The binder covered a mostly helical face of a zinc finger CHC2-type domain-containing protein from Mucilaginibacter, a surface that mixes hydrophobic side chains with serines, a tyrosine and accessible backbone.

The target sequence: MISPDFKTLHAQVQQKAPIVSIISSYLSLQPSRRGMRGNCPFHTDQTNSLMVSAEKNIFKCFGCGEEGGPAEFISRIGNIPIEQSIELLAGRLNITQNA

The starting binder, a nanobody: EVKLVESGGGLVQPGGSLRLSCAASGSSFRRARMGWYRQTPGKQRDLVADITLIGTINYGDSVKGRFTISRDNTKNTVYLQMNSLKPEDTAVYYCYGIDLVLNEYWGQGTQVTVSS

Predicted structure:
């Protein structure tokens, strides 16, 4: 069970966790006009359907429709609950709740 | 705590083969990337091979075609099959892993010696 404020923690990891660095550790990304592109890991893809925006800190696959931020990517690729991915990212980023 | 335990190093003749294993203990978490670096005295660690959670593989140029990396996700283990070994492959081989959120873990290293 989540004891911290999940909504606040999710927003903090969304803002602070660099999605390009995270996704690059799983798959190859190439520069494009609108950010980075690669083969989507969530379906059979050989046409670089995954778009990754450093500016917006999100991903979206135009082939299968998967989208989200860093926590959503980690949850999906790791097959873990979104709350666990948020907690892992917060721990990595050394994010603490305000007292 | 996550620990990486290497095995399979040793002394081998040129042209011979070795298989290295690296098992992750103390964690059931899947890893974004696992693999091997090697180091000779006085040099930086060089990538030998790694494999991502989704099966993307990278090899160092000097081992391409001779070494094969694989992983067994049911055992949290990565393997390095080293064929056609050369004296230049002599080094300490370090297992490494990167967890789902990019924390890095390193093994203690295993010596591989290729001697004529």
């Amino acid at each position: 069970m989540i004891s911290p404020d999940f909504k606040t923690l999710h927003a903090q990891v969304q803002q602070k966790a660099p999605i390009v660095s995270i996704i690059s550790s799983y798959l190859s990304l190439q520069p494009s006009r609108r950010g980075m592109r690669g083969n989507c890991p969530f379906h059979t893809d050989q046409t670089n359907s995954l778009m990754v925006s450093a500016e917006k800190n999100i991903f979206k696959c135009f082939g299968c429709g998967e989208e989200g931020g860093p926590a959503e990517f980690i949850s999906r690729i790791g097959n873990i609950p979104i709350e666990q991915s948020i907690e892992l990212l917060a721990g990595r980023l050394n994010i603490t709740q305000n007292a | 705590e996550v620990k990486l335990v290497e095995s399979g190093g040793g002394l081998v003749q040129p042209g011979g083969s070795l298989r290295l294993s690296c098992a992750a203990s103390g964690s059931s978490f899947r890893r974004a990337r696992m693999g091997w670096y090697r180091q000779t005295p006085g040099k930086q660690r060089d990538l030998v091979a790694d494999i991502t959670l989704i099966g993307t593989i990278n090899y160092g140029d000097s081992v391409k075609g001779r070494f094969t990396i694989s992983r067994d996700n049911t055992k949290n283990t990565v393997y390095l099959q080293m064929n056609s070994l050369k004296p230049e492959d002599t080094a300490v081989y370090y297992c490494y892993g990167i967890d789902l959120v990019l924390n890095e873990y390193w093994g203690q290293g295993t010596q591989v010696t290729v001697s004529s």

Numbering is sequential along each chain and follows no antibody scheme. Nothing was measured: the structures were predicted, and every effect on binding reflects the model's assessment of the interface.

At the start, the nanobody's three loops converged on target Y26. In CDR1, A32 lay against it while R33 hydrogen-bonded to the backbone of target S24 and S25. T52, L53 and I54 of CDR2 also met the tyrosine, as did L100 of CDR3. Further along CDR3, V101 sat among target I74, L88, L89 and R92, and L102 rested on target I22. Each design was made from the best one so far, the current lead, and compared with it.

## Design 1: L53P and I54V

With L53P and I54V in CDR2, the nanobody ranked worse than the start. L53 had covered target Y26 and I77, and I54 had reached those residues plus target L27 and P41. The model could not place the variant with confidence. Proline restricts the backbone and valine shortens the reach, so either could have loosened this hydrophobic contact. The starting sequence remained the current lead.

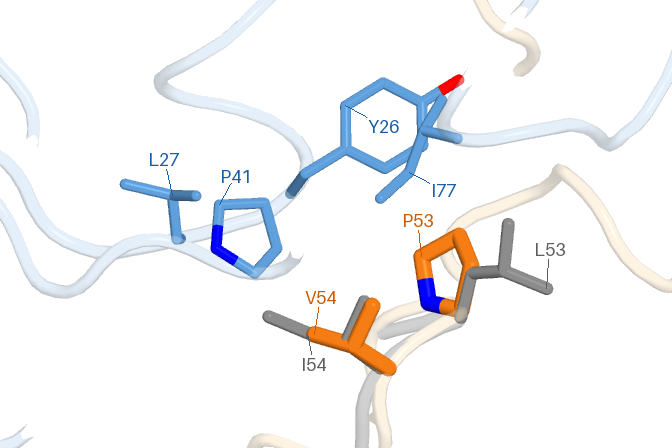
Binder edits L53P and I54V laid onto the earlier pose, with old side chains gray, new ones orange, and target Y26, L27, P41 and I77 blue. These views use one predicted model apiece and draw its polar contacts as dashes; the description keeps to bonds found in a majority of the models.

## Design 2: F29Y and L102S

F29Y in CDR1 and L102S in CDR3 made binding more likely, by the model. F29 had held no steady contact, whereas Y29 lay against target I80, Q84 and L88 and hydrogen-bonded to Q84. S102 traded the leucine's contact with target I22 for a hydrogen bond to target S25. Binder A32 also gained contact with target S25, and binder N103 with target R92.

Each edit supplied a hydroxyl near a polar partner, a plausible source of the gain, though their contributions could not be separated. Both were carried forward.

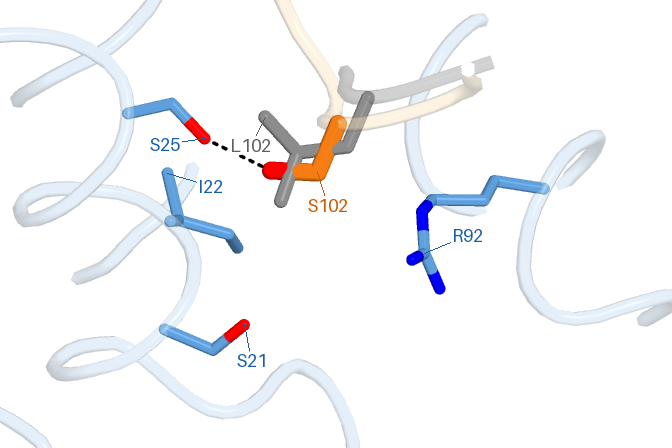
Binder edit L102S beside target S21, I22, S25 and R92.

## Design 3: Y29N and A32I

The CDR1 pair Y29N and A32I ranked far worse and was dropped. No reliable pose emerged. Asparagine can form hydrogen bonds, but probably could not replace a ring spanning target I80, Q84 and L88. Binder A32 had sat against target S25 and Y26, where isoleucine may have been too bulky.

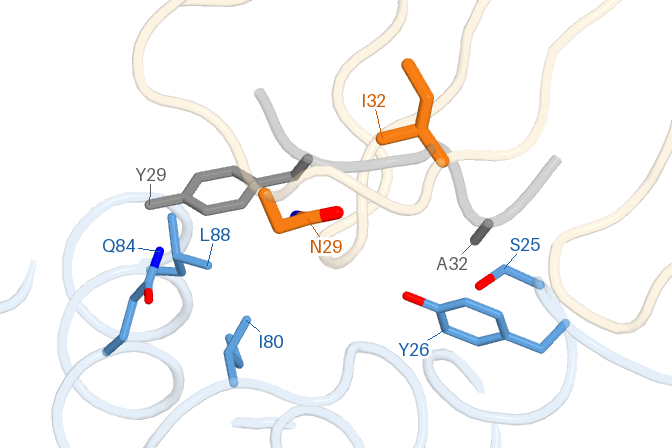
Binder edits Y29N and A32I with target S25, Y26, I80, Q84 and L88.

## Design 4: T52E and V101D

Combining T52E in CDR2 with V101D in CDR3 left the nanobody far less likely to bind, by the model. T52 had touched target Y26 and hydrogen-bonded to its backbone, while V101 had nestled among target I74, L88, L89 and R92. The variant's placement was uncertain, but burying a carboxylate in such hydrophobic surroundings would be costly, even with an arginine nearby. Neither edit was kept.

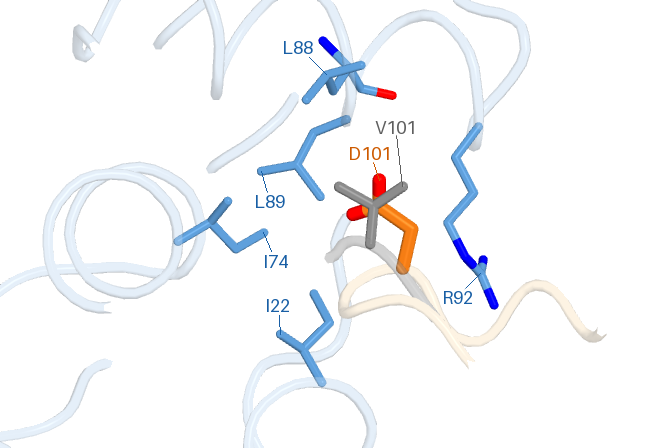
Binder edit V101D superimposed on the earlier pose, among target I22, I74, L88, L89 and R92.

## Design 5: L53I and N103L

L53I in CDR2 and N103L in CDR3 ranked far worse, leaving the current lead in place. I53 retained the contact with target Y26 but lost target I77, and L103 leaned on target R92 as the asparagine had. These small shifts did not explain so large a drop. Branching nearer the backbone at binder position 53, or losing a polar group beside the target arginine, may have mattered.

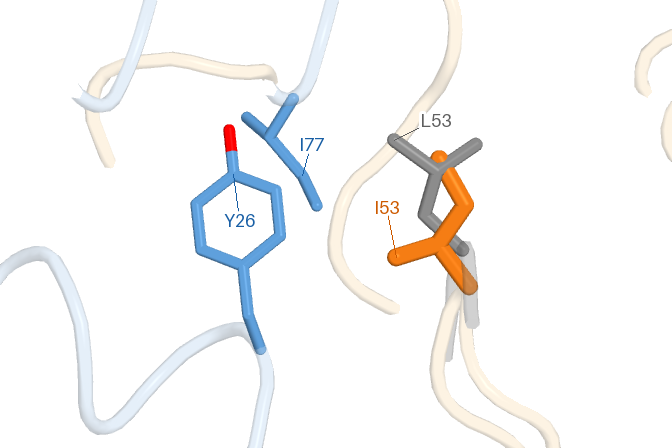
Binder edit L53I next to target Y26 and I77.

## Design 6: R33K and D99P

The design carrying R33K in CDR1 and D99P in CDR3 ranked far worse and was discarded. The model found no convincing arrangement for it. R33 had bonded to the backbone of target S24 and S25, a bridge that a broad guanidinium group can make more readily than lysine's amine. D99 had only grazed target Y26, so any harm from proline more likely came through the loop's shape.

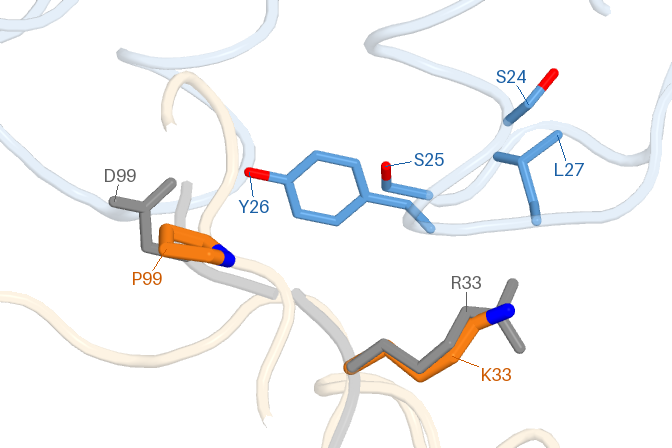
Binder edits R33K and D99P laid onto the earlier pose, near target S24, S25, Y26 and L27.

## Design 7: R31M and I98V

With R31M in CDR1 and I98V in CDR3, the design ranked better and became the current lead. The contacts offered no clear reason. Neither arginine nor methionine at binder position 31 engaged the target steadily, and V98 brushed target S25 as lightly as I98 had. Binder A32 even lost its contact with that serine. An indirect effect on the loops was possible.

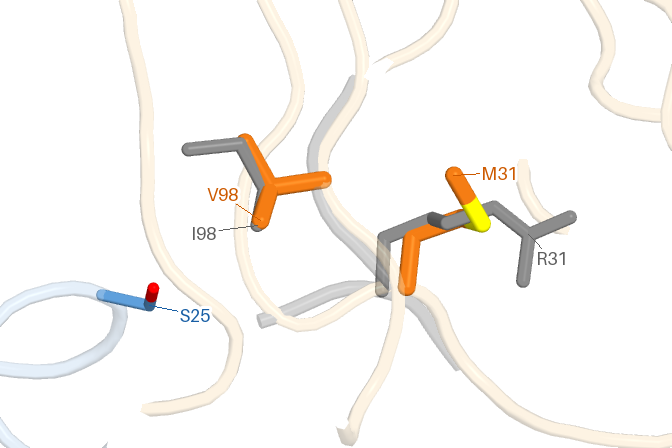
Binder edits I98V and R31M with target S25.

## Design 8: Y29T and I54W

Y29T in CDR1 together with I54W in CDR2 made predicted binding far less likely, and neither was retained. The complex could not be modelled confidently. Threonine probably lacked the reach of Y29 toward target I80, Q84 and L88, as suspected for asparagine. Tryptophan, meanwhile, may have overfilled the space where I54 had met target P41 and I77.

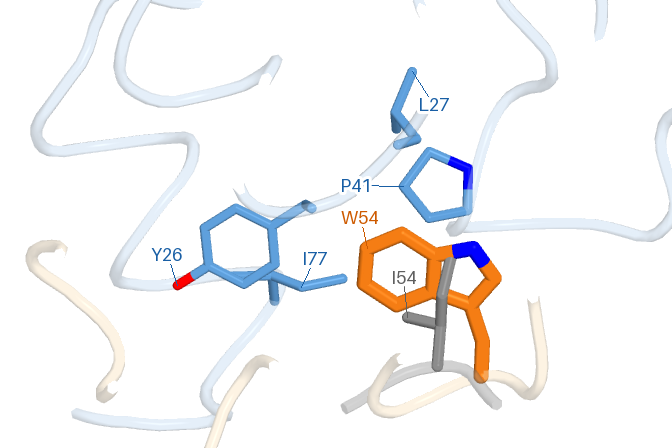
Binder edit I54W beside target Y26, L27, P41 and I77.

## Design 9: T52Q and D99W

T52Q in CDR2 and D99W in CDR3 ranked far worse, so the current lead stood. There was no dependable pose to inspect. Glutamine is polar but longer than threonine, and may have been unable to reproduce the close hydrogen bond to the backbone of target Y26. Tryptophan added considerable bulk where D99 had scarcely met the same tyrosine.

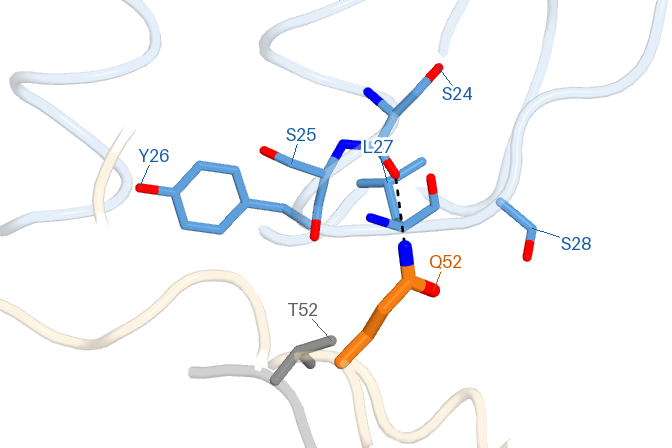
Binder edit T52Q with target S24, S25, Y26, L27 and S28.

## Design 10: V101W and S102E

After the neighbouring CDR3 edits V101W and S102E, the model judged binding far less likely. It did not settle on a pose. V101 had fitted against target I74, L88, L89 and R92, its backbone hydrogen-bonded to that arginine, and an indole might have pushed the loop away. Glutamate was probably too long to preserve the bond from S102 to target S25. Both edits were set aside.

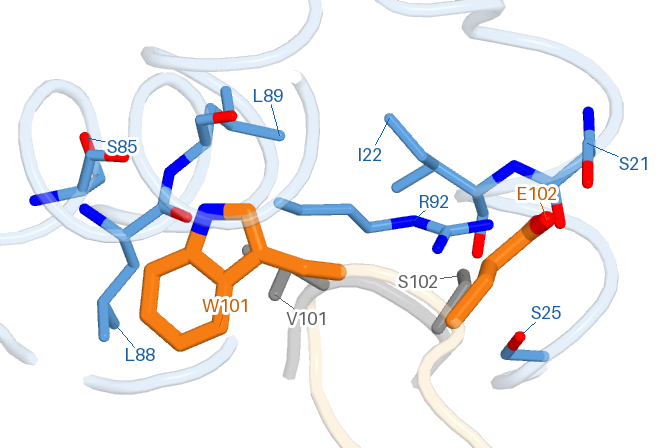
Binder edits V101W and S102E overlaid on the earlier pose, with target residues including S25, L88, L89 and R92.

## Design 11: R33T and V98A

Pairing R33T in CDR1 with V98A in CDR3 gave a design that ranked far worse and went no further. T33 only skimmed target S25, without the arginine's bonds to the target backbone, and A98 had no steady contact where V98 had brushed that serine. The losses spread: binder L100 no longer packed against target Y26, and binder S102 lost its bond to target S25. The shorter side chains seemed to leave CDR3 less well seated.

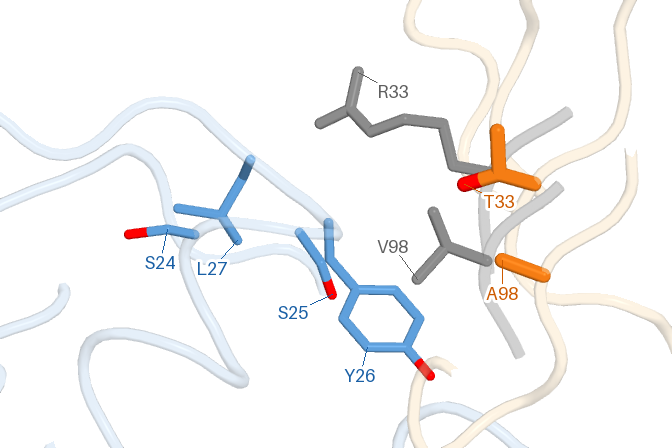
Binder edits R33T and V98A near target S24, S25, Y26 and L27.

## Design 12: R30P and T56V

R30P in CDR1 and T56V in CDR2 ranked better, and both entered the current lead. Binder position 30 had no steady contact before or after, and position 56 stayed at the fringe of target Y26. Proline may have steadied CDR1, but the contacts did not account for the gain. Binder L53 lost target I77 here too, which argued against that loss alone explaining design 5.

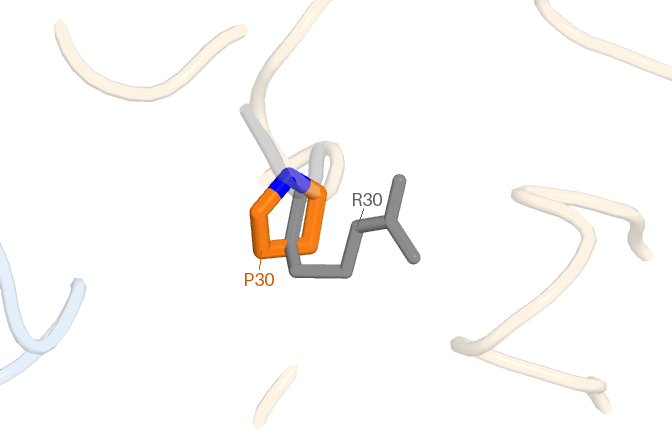
Binder edit R30P, with no target residue close enough to be drawn.

## Design 13: T52M and V98Y

With T52M in CDR2 and V98Y in CDR3, the nanobody was far less likely to bind, by the model. M52 lay against target Y26 and L27 but lacked the threonine's hydrogen bond. Y98 made fuller contact with target S25, and binder V101 regained a lapsed contact with target I74. However, binder L53 came off target Y26, and binder I54 off target L27. The added packing apparently could not compensate for disturbing CDR2, and the edits were dropped.

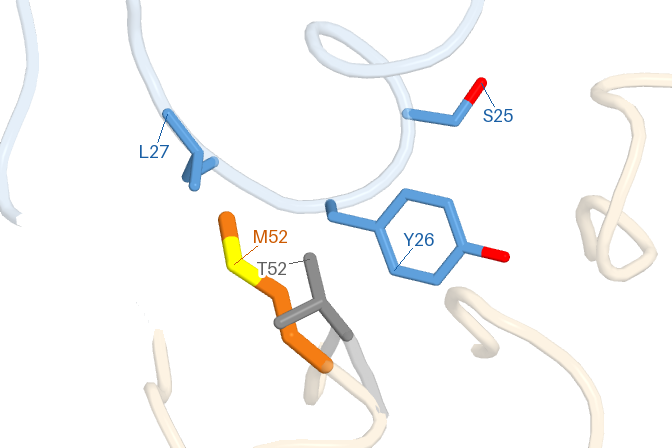
Binder edit T52M beside target S25, Y26 and L27.

## Design 14: R33L and L100N

R33L in CDR1 plus L100N in CDR3 ranked far worse and left the current lead unchanged. The binding geometry was unresolved. Leucine's side chain cannot hydrogen-bond to the backbone of target S24 and S25 as R33 had. Asparagine, in turn, put a polar amide where L100 had covered target Y26 and I74. Either mismatch might have sufficed.

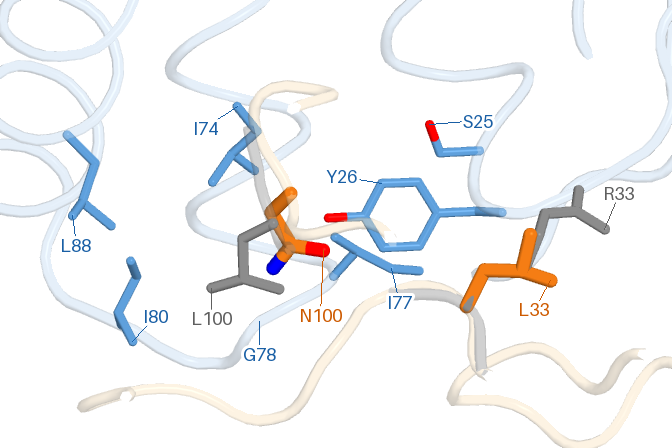
Binder edits L100N and R33L laid onto the earlier pose, with target residues including S25, Y26, I74 and I77.

## Design 15: T52Y and S102W

Introducing T52Y in CDR2 and S102W in CDR3 made the design rank far worse, and neither edit was kept. The prediction gave no trustworthy placement. Both edits replaced a small hydroxyl-bearing residue with a large aromatic one, probably crowding the sites where T52 had bonded to the backbone of target Y26 and S102 to target S25.

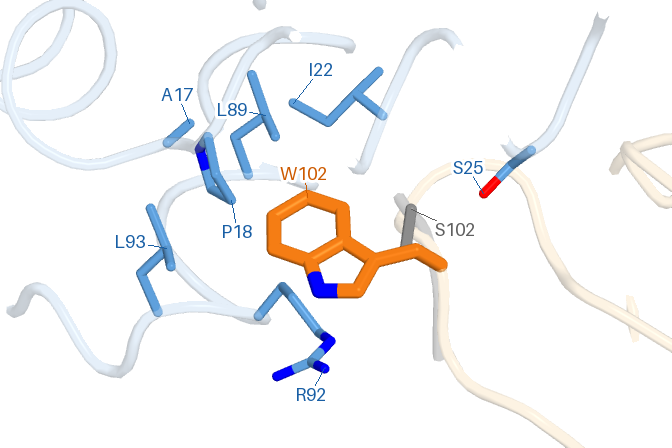
Binder edit S102W with target residues including I22, S25, L89, R92 and L93.

## Design 16: V98Y and V101D

The CDR3 edits V98Y and V101D left binding far less likely, by the model, and the current lead held. This variant could not be positioned reliably. V98 had been marginal to target S25, whereas V101 had rested on target L88, L89 and R92, so a charge against the leucines was a plausible culprit. Still, each edit had already appeared in a design that ranked far worse, and neither was tested alone.

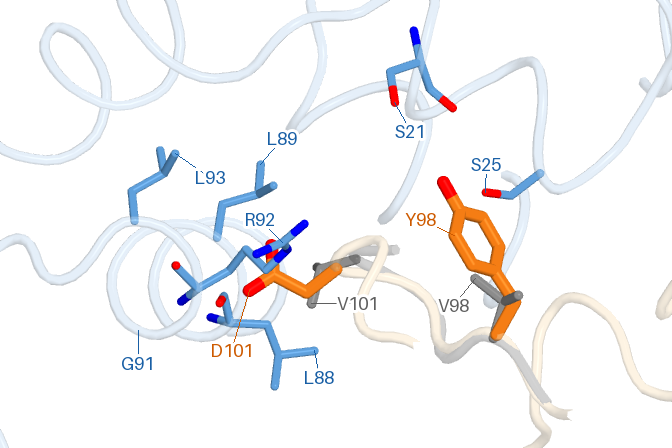
Binder edits V101D and V98Y superimposed on the earlier pose, with target residues including S25, L88, L89 and R92.

## The final design

Design 12 was the best overall and ranked far better than the start, carrying F29Y, R30P, R31M, T56V, I98V and L102S. Its predicted interface was moderately confident.

Its sequence: EVKLVESGGGLVQPGGSLRLSCAASGSSYPMARMGWYRQTPGKQRDLVADITLIGVINYGDSVKGRFTISRDNTKNTVYLQMNSLKPEDTAVYYCYGVDLVSNEYWGQGTQVTVSS

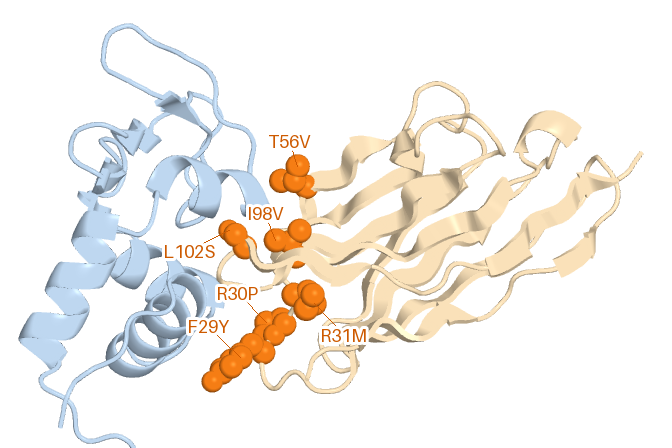
The whole final complex, with the target pale blue, the binder pale orange and the side chains that differ from the start as orange spheres.

## What the predictions favored

The predictions favored a binder that surrounded target Y26 with compact or aliphatic side chains and hydrogen-bonded to the nearby backbone. Binder A32, L53 and L100 supplied the packing, with arginine at 33 and threonine at 52 bonding to the target backbone. To one side, binder I54 covered target L27, P41 and I77.

Elsewhere, the preferred binder had a tyrosine at 29 to lie on target I80 and L88 and bond to target Q84, and a small hydrophobe at 101 against target L88, L89 and R92. Small polar residues followed, with S102 bonding to target S25 and N103 to target R92. The edits at binder positions 30, 31, 56 and 98 accompanied gains without making new contacts.

Because edits came in pairs, these preferences remain inferences. The predictions argued against larger residues at binder position 52, replacing the arginine at 33, removing the ring at 29, putting charge or aromatic bulk at 101 or 102, and reshaping the aliphatic pair at 53 and 54.